Mutational analysis of a minibinder designed against a Tessaracoccus glutaredoxin family protein

The target was a glutaredoxin family protein from Tessaracoccus.

Target sequence: MAPAARVRLLTRSGCHLCEDAERIVQRTCQARGATYALVDVDSDEALKAEFSDHVPVLIIDDVVRSYWFVDEAALANWL

Starting binder sequence: SSEPERIAYEFLKEIFEAEGAEEASAVYEKYRDELEDPEVIRAVARFLRDDFSPRAIERFRELMGEDGEEFFERMRAN

All structures were computed models of the binder with its target, and all binding outcomes were predictions from them rather than measurements.

1. The first candidate introduced L12->I and R55->H into the starting design, the initial reference. In the binder's first helix, L12 had rested against target F69, and in its fourth, R55 had lain against target W68. Under these mutations, the interface was predicted to become weaker. The binder could not be placed reliably, so its new contacts were unknown. Either substitution may have disturbed packing against the two aromatic residues.

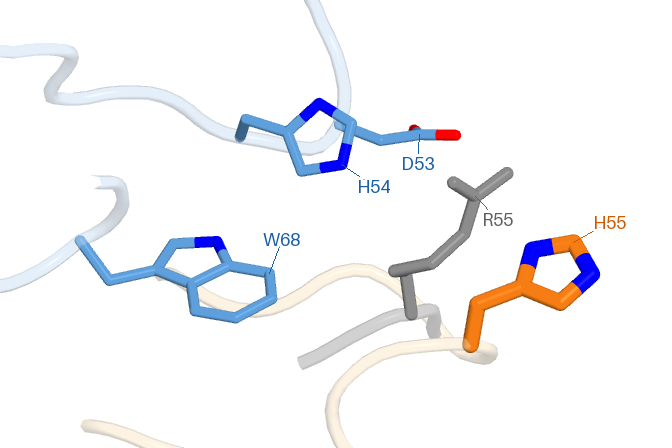
Binder mutation R55->H, with the old side chain in gray, the new one in orange, and target D53, H54 and W68 in blue. Dashes in these pictures mark polar contacts in a single prediction; a bond that most other predictions lack is treated as absent in the text.

2. Y9->V was combined with R55->Q. From the first helix, binder Y9 had spanned target L17, D20, I24 and F69, while R55 had met target W68. What this variant did to predicted binding, relative to the reference, was reduce it. No dependable pose emerged. Valine was probably too short to cover the same surface as tyrosine, although its effect could not be separated from that of the glutamine.

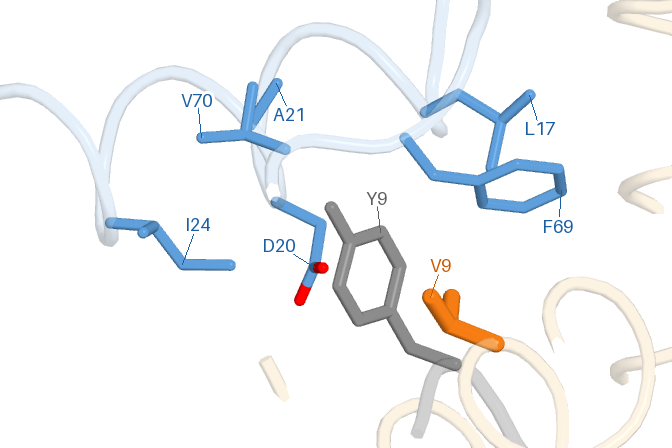
Binder mutation Y9->V among target L17, D20, I24 and F69.

3. S1->D and F16->I altered the binder's N-terminal residue, which had hydrogen-bonded to target R23, and a first-helix ring that had touched target W68 and F69. The computed effect was unfavorable for binding. The model left the binder's position uncertain. Loss of packing between aromatic rings was a plausible cause, but the terminal change may also have contributed.

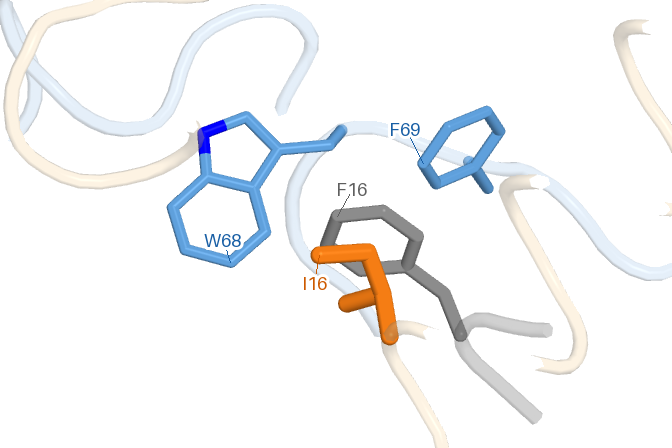
Binder mutation F16->I beside target W68 and F69.

4. R55->K and A56->G changed neighbors in the binder's fourth helix, both of which had leaned on target W68. Under this pair, predicted affinity held roughly steady, and the reference was retained. K55 lay against target D53, G56 only grazed target W68, and binder F52 gained contact with that tryptophan. The new contacts may have offset those given up.

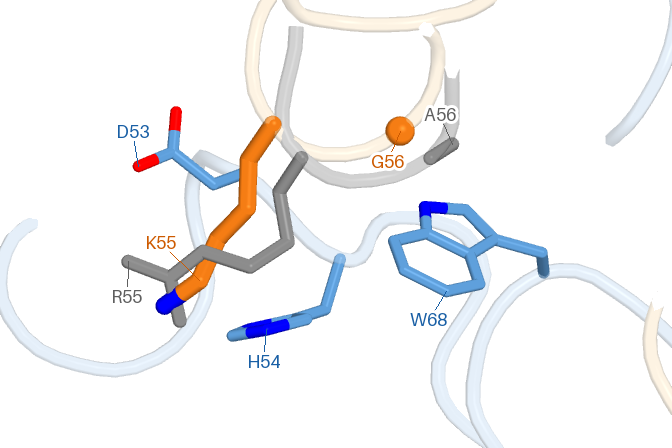
Binder mutations R55->K and A56->G with target D53, H54 and W68.

5. L12->A and K13->P both fell in the binder's first helix. The original residues had each contacted target F69, and K13 had also formed a salt bridge with target D71. In short, much worse binding was expected. The complex was too uncertain to yield contacts. Proline lacks the amide hydrogen needed for helical hydrogen bonding and may have distorted the helix, while alanine offered less nonpolar surface than leucine.

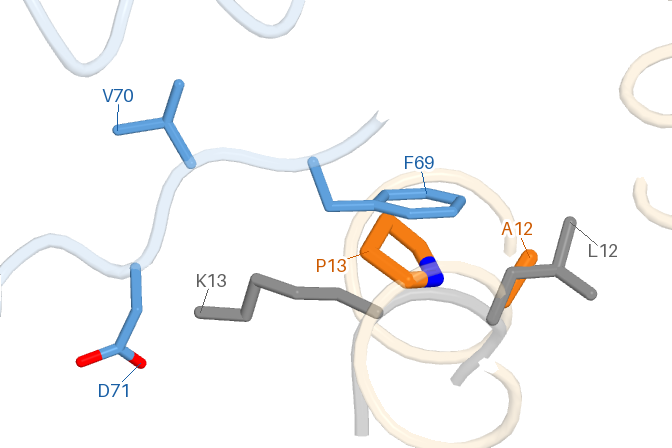
Binder mutations K13->P and L12->A, laid onto the reference pose, with target F69, V70 and D71.

6. S53->D changed the loop between the binder's third and fourth helices. The serine had touched the identically numbered target residue, D53, and hydrogen-bonded to its backbone. This mutation weakened predicted affinity for the target. No trustworthy arrangement was found. Aspartate lacks serine's hydroxyl donor and would have brought negative charge near an acidic target residue, either of which could have been costly.

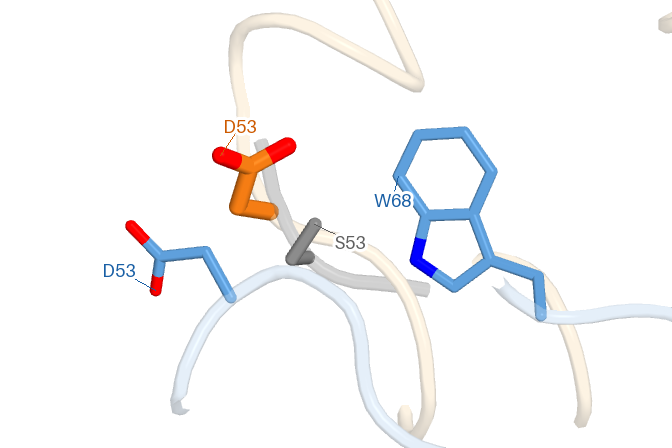
Binder mutation S53->D near target D53 and W68.

7. S53->T and R55->L replaced the binder serine bonded to the backbone of target D53 and the arginine adjoining target W68. With these mutations, the modeled interface became neither appreciably stronger nor weaker, and they were not carried forward. T53 preserved the hydrogen bond and packing, while L55 touched target D53, H54 and W68. Threonine's hydroxyl apparently served the same purpose as serine's, and a positive charge at position 55 seemed dispensable.

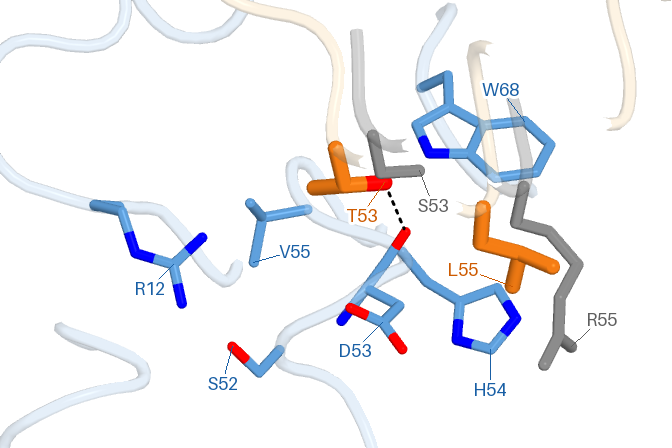
Binder mutations R55->L and S53->T with target residues including D53, H54 and W68.

8. S53->G removed the side chain of the binder loop residue that had engaged target D53. What the variant did to computed binding was lower it. Its placement remained unresolved. Because glycine added neither charge nor bulk, the result suggested that the hydroxyl itself mattered, although greater loop flexibility was another possibility.

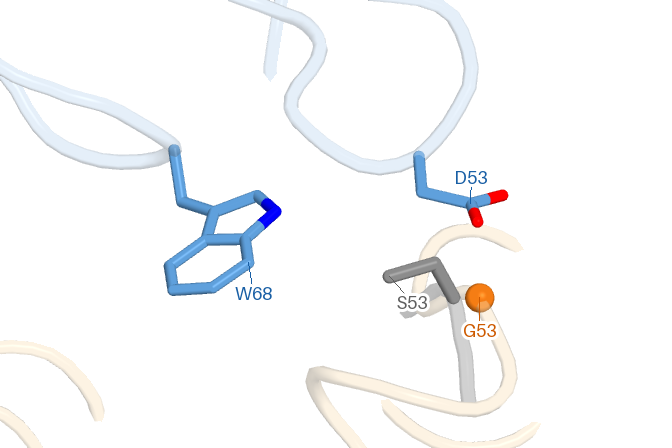
Binder mutation S53->G near target D53 and W68.

9. E5->V replaced a glutamate in the binder's first helix that had sat close to the likewise negative target D20. The predicted effect on binding was unfavorable. No reliable geometry was obtained, and the earlier contacts did not explain the result, since removing a repulsion should have helped. Valine's low preference for helices may have outweighed any electrostatic benefit.

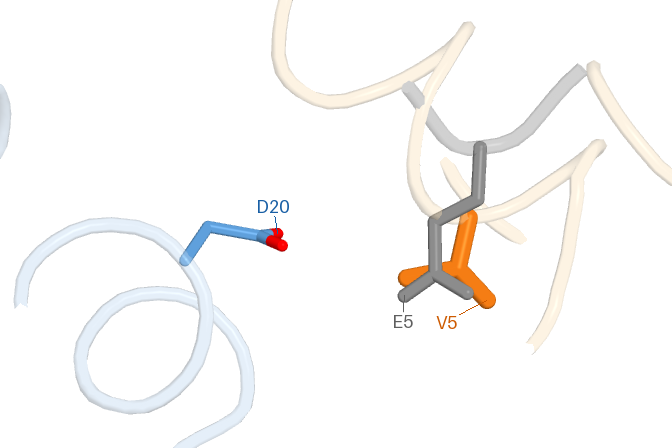
Binder mutation E5->V beside target D20.

10. Y9->I and F16->V exchanged two rings on the binder's first helix for beta-branched side chains. Y9 had covered target L17, D20, I24 and F69, and F16 had met target W68 and F69. Under this pair, predicted affinity went down. The model settled on no clear binding mode. The smaller residues probably covered this largely nonpolar surface less well, though their separate contributions were unknown.

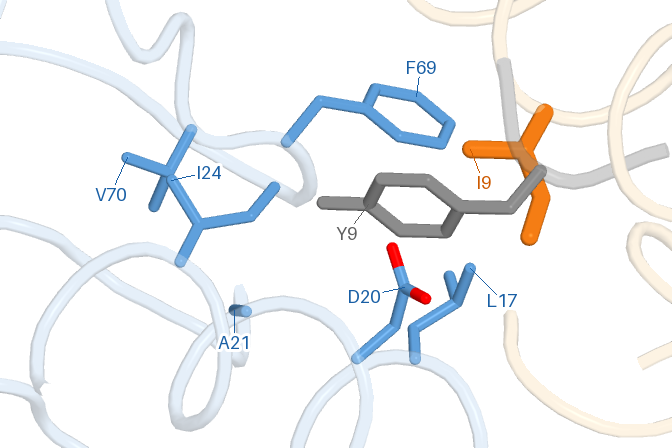
Binder mutation Y9->I among target L17, D20, I24 and F69.

11. D51->V altered the binder's third helix, where the aspartate had hydrogen-bonded to the backbone of target H16 and touched both H16 and L17. The prediction, in brief, was much worse binding. New contacts could not be assigned. A carboxylate can accept hydrogen bonds from backbone amides whereas valine's side chain cannot, so a polar anchor was probably lost.

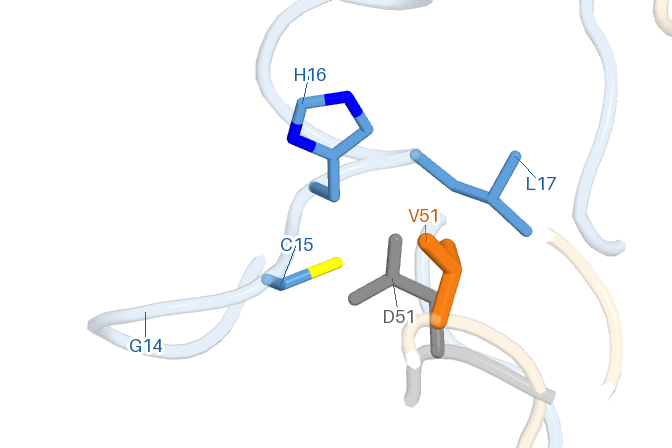
Binder mutation D51->V with target G14, C15, H16 and L17.

12. S53->I placed a bulky nonpolar residue where the binder's serine had bonded to the backbone of target D53. The mutation greatly weakened predicted affinity. No credible docking resulted. Alongside the aspartate, glycine and threonine variants, this suggested that the site suited a small hydroxyl-bearing residue, with isoleucine perhaps adding crowding to the loss of the bond.

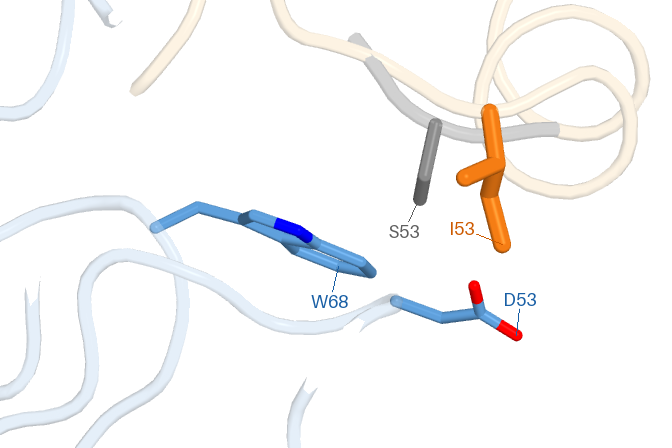
Binder mutation S53->I near target D53 and W68.

13. Y9->F removed only the hydroxyl from the binder ring that had lain across target L17, D20, I24 and F69. Under this mutation, the interface was predicted to become far weaker. The pose was indeterminate, and the reference contacts, which showed only packing for Y9, did not explain so large a loss. The hydroxyl may have had a polar role that helped orient the helix.

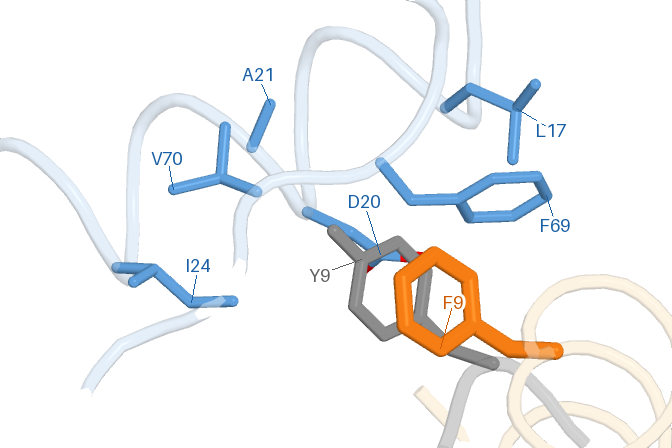
Binder mutation Y9->F among target L17, D20, I24, F69 and V70.

14. Y9->L and E17->R changed that same broadly contacting tyrosine and a first-helix glutamate of the binder that had lain near the negative target D71. What the variant did to predicted binding was essentially nothing, and the starting design remained the reference. L9 touched only target D20, R17 formed a salt bridge with target D71, and binder D51 gained a hydrogen bond to target H16. Binder K13 lost its bridge to D71, binder F47 lost contact with target L17, and binder E5 no longer approached target D20. The new charge pairing may have compensated for losing the tyrosine, but neither mutation was tested alone.

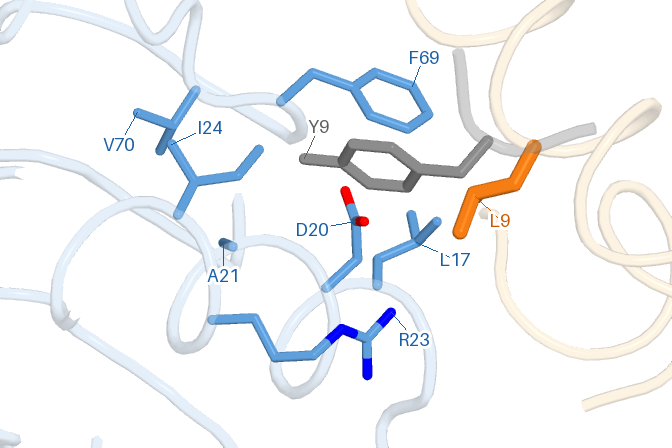
Binder mutation Y9->L among target L17, D20, I24 and F69.

15. F47->Y added a hydroxyl to a ring in the binder's third helix that had rested on target L17. The computed effect was favorable for binding, and the candidate became the reference. Y47 kept the L17 contact and also reached target D20, forming a hydrogen bond, while binder E5 no longer lay close to that aspartate. The gain probably came from giving the carboxylate a donor without sacrificing nonpolar packing.

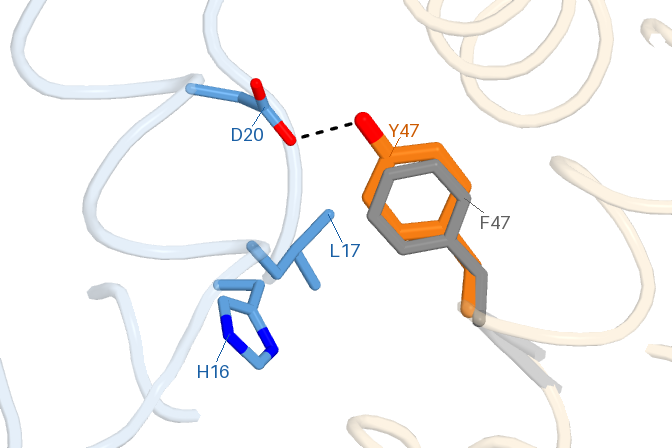
Binder mutation F47->Y with target H16, L17 and D20.

16. K13->M was made in the reference carrying Y47, where binder K13 had touched target F69 and D71 and formed a salt bridge with the latter. Under this mutation, predicted affinity went up, and it was carried forward. M13 retained both contacts without the bridge. Binder R55 gained contact with target H54, while binder D51 lost hydrogen bonds to the backbone of target H16 and L17. A flexible nonpolar chain may have suited F69 well enough to outweigh these losses, particularly as exposed salt bridges often contribute little.

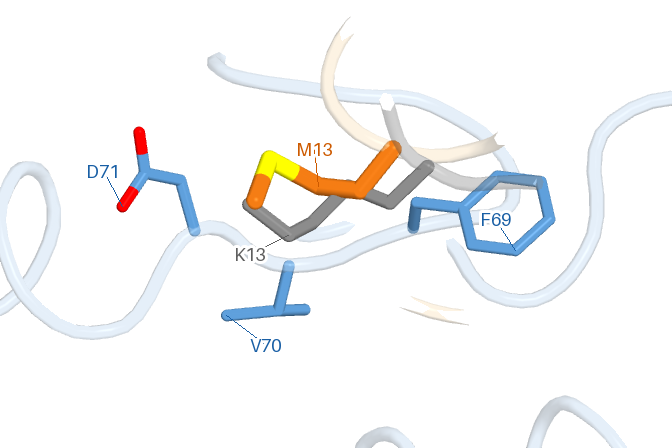
Binder mutation K13->M with target F69, V70 and D71.

17. F52->L and R55->A were added to the reference carrying Y47 and M13. Binder loop residue F52 had contacted target L17 and F69, and R55 had lain along target D53, H54 and W68. In short, better binding was expected, and this candidate became the reference. L52 kept only the F69 contact, and A55 scarcely reached target D53 and W68. The diminished contacts did not explain the gain. Smaller side chains may have let the surrounding interface settle more easily, but neither mutation could be credited individually.

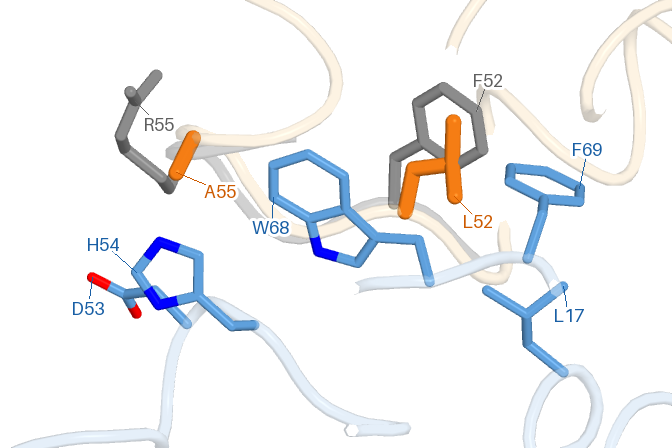
Binder mutations R55->A and F52->L with target L17, D53, H54, W68 and F69.

18. E17->D and S53->D were introduced into this updated reference. Binder E17 had touched target D71 despite their like charges, and binder S53 had held the backbone of target D53. The pair sharply weakened predicted affinity and was not retained. The binder shifted position, with its D17 touching and hydrogen-bonding to target H16 and its own D53 making no consistent target contact. Loss of the serine anchor was a plausible contributor, given candidate 6, although E17->D may have added to it.

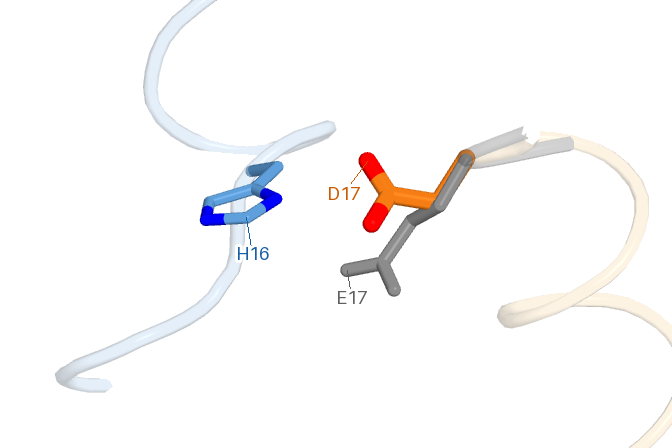
Binder mutation E17->D beside target H16, with the reference binder laid onto the candidate's pose.

19. M13->S and A56->H replaced the binder methionine adjoining target F69 and D71 and the alanine adjoining target W68. Under these mutations, the modeled interface became far weaker, and the reference stood. S13 still touched both partners, H56 contacted and hydrogen-bonded to W68, and binder D51 gained contact with target L17. However, binder E17 stopped packing against target D71, and binder S53 lost both its hydrogen bond and its contact with target D53. Histidine's bulk may have displaced the nearby loop, while serine probably covered F69 less well, and the two effects could not be separated.

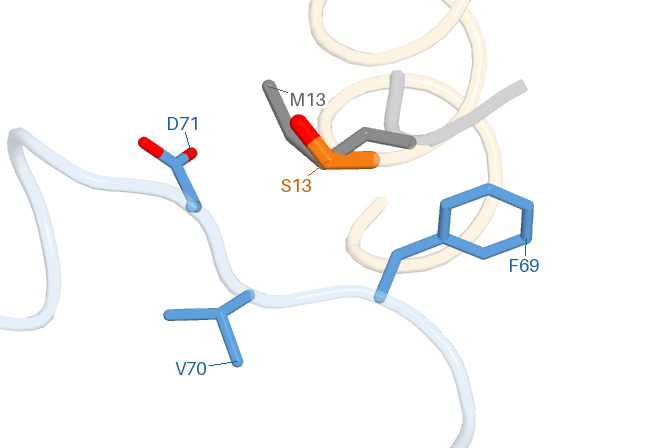
Binder mutation M13->S with target F69, V70 and D71.

The best design overall was candidate 17, which carried K13->M, F47->Y, F52->L and R55->A. It was predicted to bind far better than the starting design, and its interface was modeled with confidence.

Final binder sequence: SSEPERIAYEFLMEIFEAEGAEEASAVYEKYRDELEDPEVIRAVARYLRDDLSPAAIERFRELMGEDGEEFFERMRAN

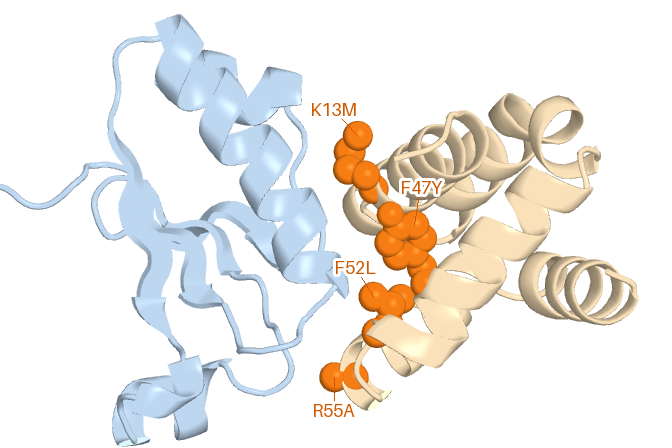
The whole final complex, with the target in pale blue, the binder in pale orange, and side chains that differ from the start as orange spheres.

The predictions favored nonpolar coverage of target L17, I24, W68 and F69. Binder Y9, L12, M13, F16 and L52 gathered around F69, while binder F16, A56 and R59 met W68. Tyrosine was the best-supported residue at position 9, where it also hydrogen-bonded to the backbone of target V70 in the final model, and methionine was preferred to lysine at 13. Paired mutations gave less direct support for leucine at 12 and 52, an aromatic ring at 16, and a small residue at 56. Position 55 did not need arginine.

Around this patch, the predictions favored specific polar groups on the binder: tyrosine at 47 for target D20, aspartate at 51 for target H16, and serine or threonine at 53 for the backbone of target D53. They argued against removing the hydroxyl at 9 or 53 and against valine at 5 or 51, and more tentatively against proline in the first helix or added bulk at 56.